Researcher: An arginine sits among acidic and nonpolar residues on a helix of our target, a bacterial DNA repair protein, and an antibody Fv is modelled against that patch.

The target is: MAYNIDKKLKELQFERKQVLQHLMQLDESIRTLKQAIRLLQEERDIIEHNTSTFTYRRKYKLFKGKIRKYIVQIMRETPYKSFTIAEITRCIFDIEENTDKPSDKHLDSVRKQLNEFHKRGWVTRTELKRGEVYWQWKI

The starting design is: VH: QVQLVQSGAEVKKPGSSVKVSCKASGGSFYIYSIHWVRQAPGQGLEWIGRIYAFLGTINYNQKFKGRATITADKSTSTAYMELSSLRSEDTAVYYCARLSAVYGIYFAYWGQGTLVTVSS VL: QIQLTQSPSSLSASVGDRVTITCSASSSVKYIYWYQQKPGKAPKAWIYYTDELVSGVPSRFSGSGSGTDYTLTISSLQPEDFATYYCQQQSGTLRTFGGGTKVEIK

Structure prediction before any mutation:
Amino acid sequence: MAYNIDKKLKELQFERKQVLQHLMQLDESIRTLKQAIRLLQEERDIIEHNTSTFTYRRKYKLFKGKIRKYIVQIMRETPYKSFTIAEITRCIFDIEENTDKPSDKHLDSVRKQLNEFHKRGWVTRTELKRGEVYWQWKI
Amino acid sequence: QVQLVQSGAEVKKPGSSVKVSCKASGGSFYIYSIHWVRQAPGQGLEWIGRIYAFLGTINYNQKFKGRATITADKSTSTAYMELSSLRSEDTAVYYCARLSAVYGIYFAYWGQGTLVTVSS
Amino acid sequence: QIQLTQSPSSLSASVGDRVTITCSASSSVKYIYWYQQKPGKAPKAWIYYTDELVSGVPSRFSGSGSGTDYTLTISSLQPEDFATYYCQQQSGTLRTFGGGTKVEIK
């Protein structure tokens, strides 16, 4: 067994970078939610008027954030769990607080990303007799 | 084969606190929301709040804000709900519930319930 | 906060009857979820996304509705269907339940 110390160092540096990026995202989300709570409290008395927030851009985006990052976060946190595409998509929807029913386009987007991860050797893909396909983080 | 096993029944006096546990087994709990729902005798279901331990987010029904505290411990796969300043109307069966990972955002898995009785 | 009103609060029916339960929201919701509960048991998810049956739920059950008005229908009531049914909605992270409809044997 030949373990390259340089390769292991690069893998640890990559993992550290991912954790730091996740922390930064959490800090930004917390800051945003605190500000939203403050604004809602300040505008409580003006509730009867619909000052529409412009939601136009949501119609053209499948996901708010990058699913690549979401999938890595989900699967690395539970490296011994095998996932279906539907399970991962639901987890992403929960992260984005999206209560909509996932569409075929959402599922296809996640499938495409998982296939890319499999091609790169980051996940294993297992197909069962019934045609069910499971993905698991490769360690 | 997800199972949610809750702590046993408790009898409490008014003004005290209760902490109910919910241990998940047969699947990962950390990446799924754990919700708390109660039901007073002969009454309907009432949502208390939820924790999404993966993101560190906690949300409460406004009715229970200030009295309910929901926490989780990843190392033991256990969620907790603590209710303080108990009153007789807090007598209820307290459930933990988890969402389905596959079919939507409904409560697919429920604990067996914990009866909390608040009496003098 | 959205309130759900179920109607009727209770009903008595015979085996074979068609039963309809309503759930009215105080403001528009996108989906309604239904739960069945029998005495002494935790609720069971029954219908999700308004009209989709949870696996194992008999085809005599159906859900429909949109906006503020939703229904659960049992086409031909069976003995195992005597239970309390709750509707539920989600607005963001917040969830609310209806008051329940108890279906009793006549």

Modeller: Every structure and effect here comes from a model that predicts and scores the interface, with no experimental confirmation. Numbering is sequential along each chain. Binder residues carry VH or VL, and all others are the target's.

Researcher: The start is our working design. What does VH Y32E/V102T do?

Modeller: It scores below the start. VH Y32 grazes K81 and C91, and VH V102 rests against E87, but the mutant has no reliable pose. Added negative charge may suit this acidic patch poorly, though neither change is isolated.

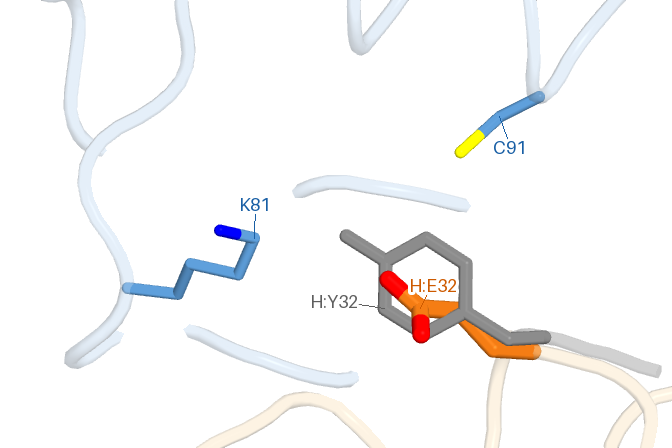
VH Y32E laid onto the earlier pose near K81 and C91, with the old side chain gray, the new one orange and target residues blue. Dashes in these pictures mark polar contacts in a single prediction; the text counts only contacts that most of the models share.

Researcher: And VH S28I with VL Y49L?

Modeller: The predicted effect is negative. VH S28 only brushes T78 and K81, whereas VL Y49 hydrogen-bonds to R90 and the D100 backbone and lies against D100 and K101. The mutant's placement is uncertain, but a leucine side chain cannot make those hydrogen bonds.

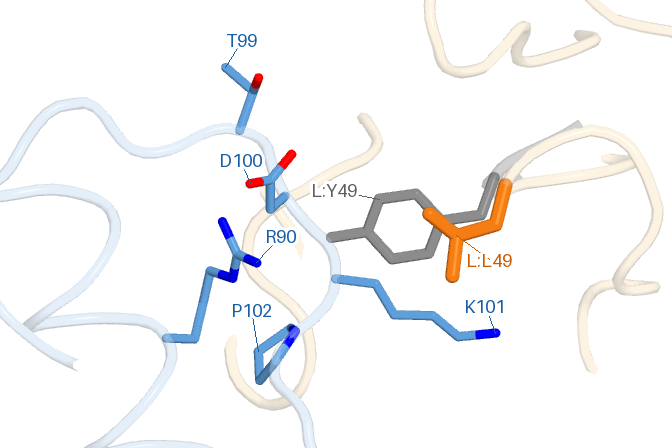
VL Y49L on the earlier pose, near R90, D100 and K101.

Researcher: What about VL Y49D/T93K?

Modeller: It comes out behind in the prediction, with no dependable pose. Aspartate might seem to complement R90, and lysine to complement E97, which VL T93 touches. Any such attraction apparently fails to replace tyrosine's reach and ring.

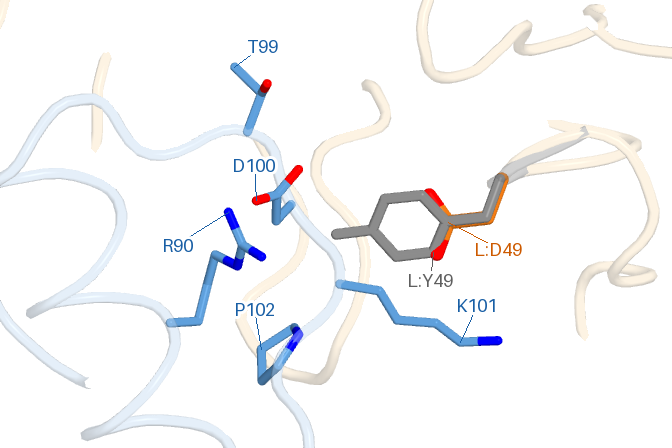
VL Y49D on the earlier pose, beside R90, D100 and K101.

Researcher: VH F54Y with VL Y49A?

Modeller: This is a poorer predicted binder. VH F54 nestles among Q73, I74, E77 and I95, where a hydroxyl could be awkward to bury, while alanine strips away the VL Y49 ring. The new contacts are unresolved, and either change could be responsible.

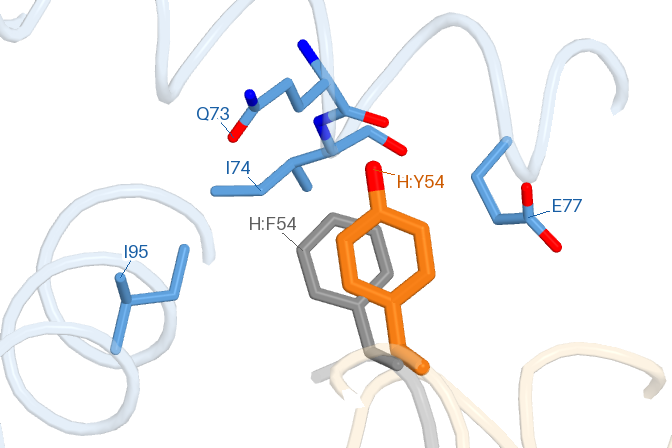
VH F54Y on the earlier pose, among Q73, I74, E77 and I95.

Researcher: How does VH Y52M with VL E52W fare?

Modeller: It scores below the working design and cannot be placed confidently. VH Y52 lies against D94 and I95, and VL E52 forms a salt bridge with K101. Tryptophan cannot keep that charge pair, which may contribute.

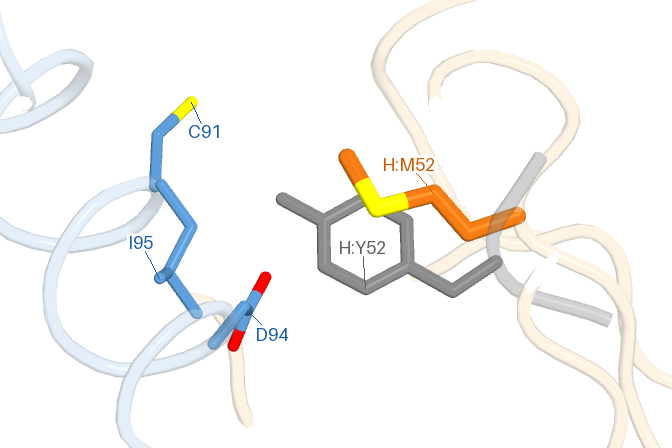
VH Y52M on the earlier pose, near C91, D94 and I95.

Researcher: And VH I31V/L99V?

Modeller: It is expected to be a weaker binder. VH I31 sits against T78 and F83, and VH L99 just reaches D94. Shortening both may loosen the packing, although no trustworthy pose shows this.

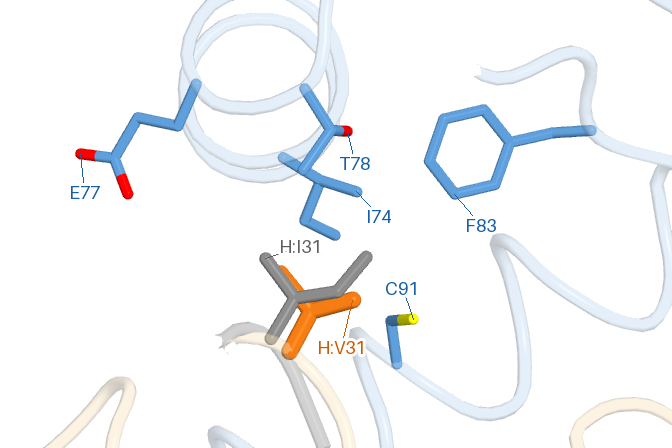
VH I31V with I74, E77, T78 and F83.

Researcher: VH A101S with VL T93S?

Modeller: The predicted effect is negative. The original residues touch E87 and E97, respectively. The mutant's pose is uncertain, and the contacts do not explain why such small changes hurt.

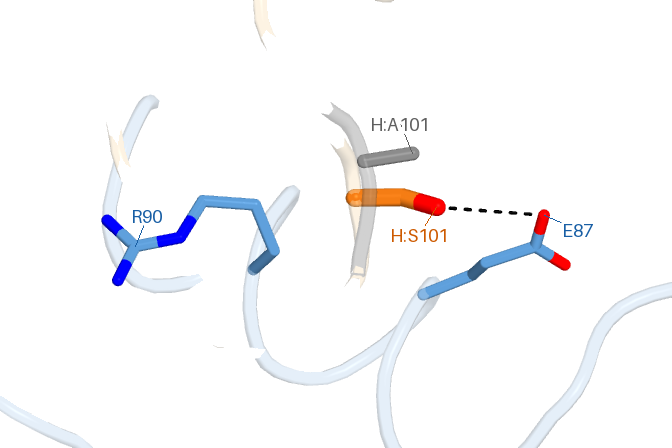
VH A101S near E87 and R90.

Researcher: What about VH A101S/A108K?

Modeller: That also comes out behind in the prediction, without a reliable pose. VH A108 has no consistent target contact to lose. The recurring serine near E87 is a suspect, but it never appears alone.

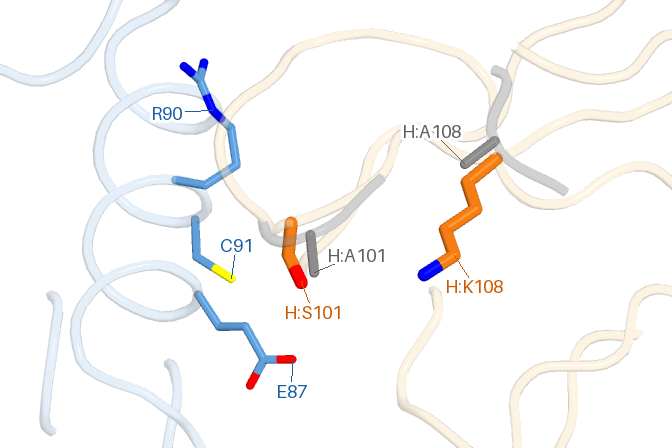
VH A101S/A108K with E87, R90 and C91.

Researcher: And VL T93Y by itself?

Modeller: It scores about level, so the start remains the working design. Threonine rests against E97 while tyrosine only skims it, suggesting that close packing here matters little.

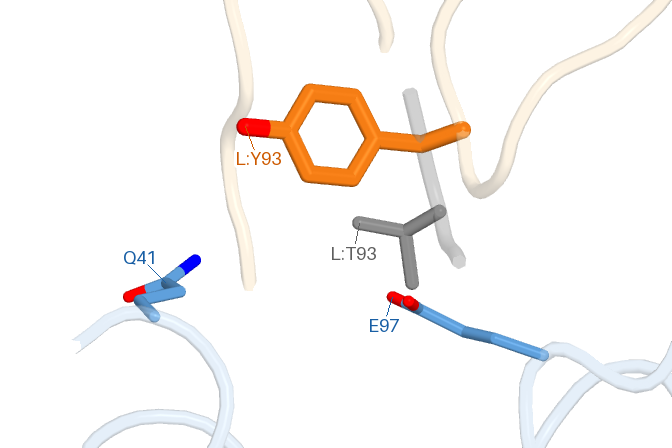
VL T93Y with Q41 and E97.

Researcher: What does VH Y30S do?

Modeller: It scores far above the start and becomes the working design. Tyrosine simply leans on E77, whereas serine keeps that contact and adds a hydrogen bond. The shorter side chain probably puts its hydroxyl where the glutamate can use it.

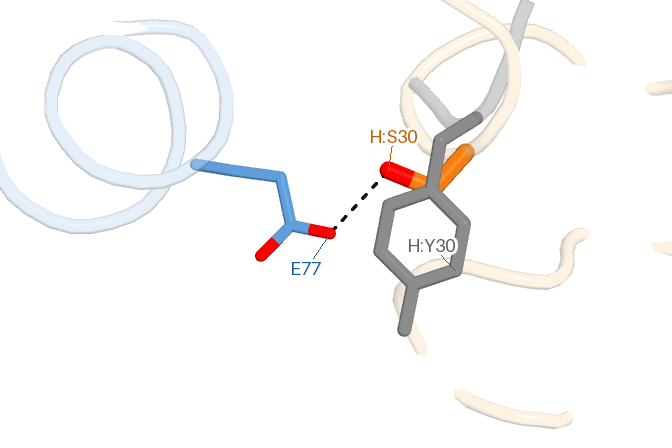
VH Y30S beside E77.

Researcher: From there, VH F54Y with VL Y49K?

Modeller: That is a far poorer predicted binder, with no dependable pose. VL Y49 now hydrogen-bonds to R90 and rests on K101, so lysine would bring positive charge toward positive neighbours. The hydroxyl added at VH F54, near I74 and I95, may also cost something.

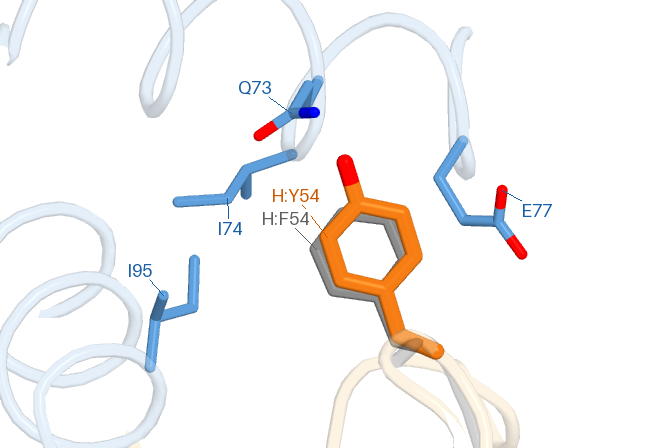
VH F54Y on the earlier pose, with Q73, I74, E77 and I95.

Researcher: VH S100Y with VL Y49N?

Modeller: It comes out far behind in the prediction. VH S100 grazes R90, so tyrosine could crowd that arginine just as it loses its partner, VL Y49. The mutant's placement is too uncertain to confirm this.

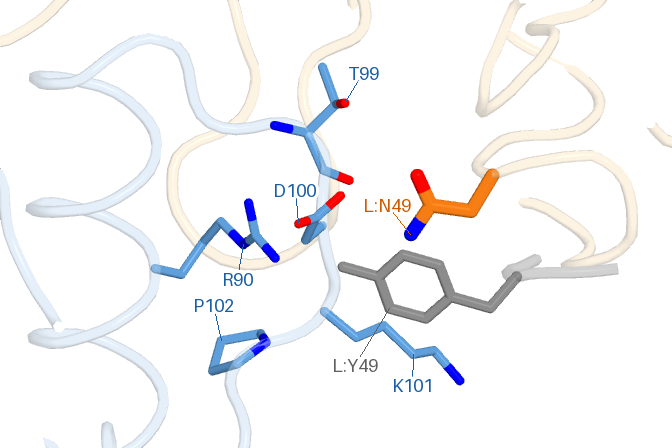
VL Y49N near R90, D100 and K101.

Researcher: How about VH V102T/I105P?

Modeller: The predicted effect is large and positive, and both changes join the working design. VH V102 packs against E87, while threonine lightly touches A86, E87 and R90. VH I105 lies against R90 and T99, while proline skims R90 and D94. These lighter contacts do not explain the gain. Proline may steady the CDR-H3 loop, but the credit cannot be divided.

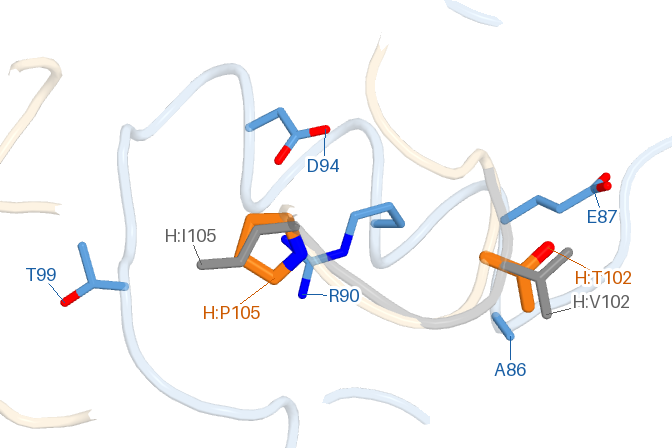
VH V102T/I105P with A86, E87, R90, D94 and T99.

Researcher: And VH Y32W with VL Y49F?

Modeller: It scores far below the working design. Tryptophan presses against R90 and C91, where VH Y32 only brushes K81 and C91. Phenylalanine lies against D100 and K101 but lacks the hydroxyl that bonds to R90. VH I31 and VH T102 gain packing, while VH F54 loses I95. The missing hydrogen bond and that loss plausibly outweigh the added contact.

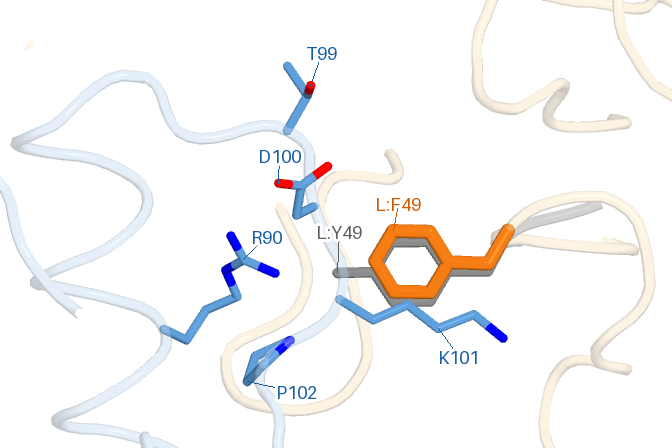
VL Y49F beside R90, D100 and K101.

Researcher: VH Y52I with VL T93S?

Modeller: This is a better predicted binder and becomes the working design. Isoleucine keeps tyrosine's contact with I95 but leaves D94, and serine still touches E97. VH R50 gains a salt bridge with D94, and VH N59 a hydrogen bond to E97. Removing the ring may give VH R50 room, though neither change is isolated.

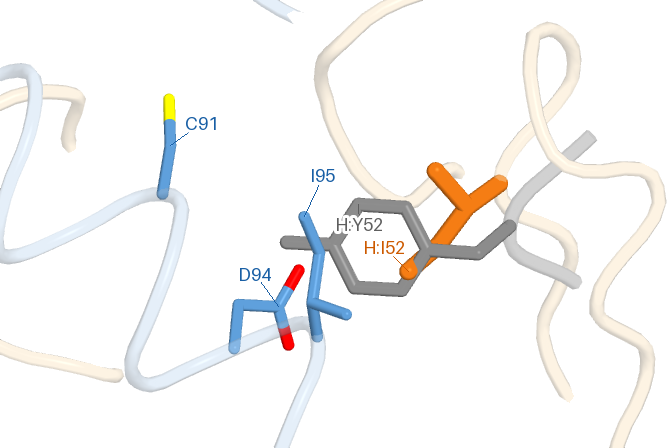
VH Y52I near C91, D94 and I95.

Researcher: What about VH S33K with VL S93N?

Modeller: It is expected to be a far weaker binder. VH S33 hydrogen-bonds to D94, whereas lysine lies against that residue and bonds to its backbone. Asparagine keeps the contact with E97. VH T102 gains packing on E87, but VH R50 loses its bridge to D94, VH I31 loses T78 and VH Y32 loses C91. The long lysine probably disturbs its neighbours.

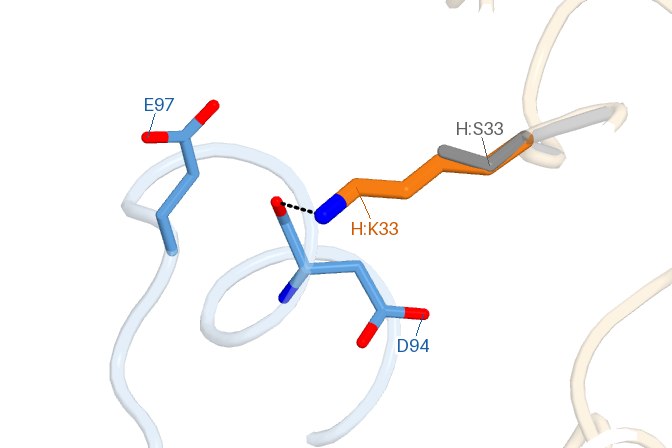
VH S33K near D94 and E97, with the old binder laid onto the new pose.

Researcher: Which design is best overall?

Modeller: The one carrying VH Y30S/Y52I/V102T/I105P and VL T93S. It scores far above the start, with a confidently predicted interface.

Its sequence is: VH: QVQLVQSGAEVKKPGSSVKVSCKASGGSFSIYSIHWVRQAPGQGLEWIGRIIAFLGTINYNQKFKGRATITADKSTSTAYMELSSLRSEDTAVYYCARLSATYGPYFAYWGQGTLVTVSS VL: QIQLTQSPSSLSASVGDRVTITCSASSSVKYIYWYQQKPGKAPKAWIYYTDELVSGVPSRFSGSGSGTDYTLTISSLQPEDFATYYCQQQSGSLRTFGGGTKVEIK

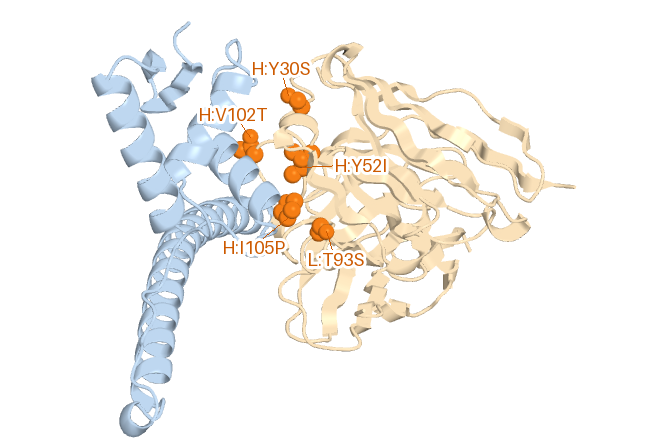
The final complex, with the target pale blue, the binder pale orange and side chains that differ from the start as orange spheres.

Researcher: So what does this target want from a binder?

Modeller: The predictions favor well-placed polar partners for its acidic residues. A small hydroxyl at VH S30 and a positive charge at VH K74 meet E77. VH S33 and VH R50 hold D94, VH R50 and VH N59 engage E97, and VL K30 pairs with D100.

They also favor nonpolar side chains at VH I31, VH I52, VH F54 and VH L55, covering the patch formed by I74, F83 and I95. The basic R90 and K101 suit an aromatic ring with a hydroxyl at VL Y49, with compact VH P105 against the arginine and acidic VL E52 opposite the lysine.

They argue against a long side chain at VH S33 and against replacing VL Y49. Every mutant lacking that tyrosine falls behind, although each carries another change as well.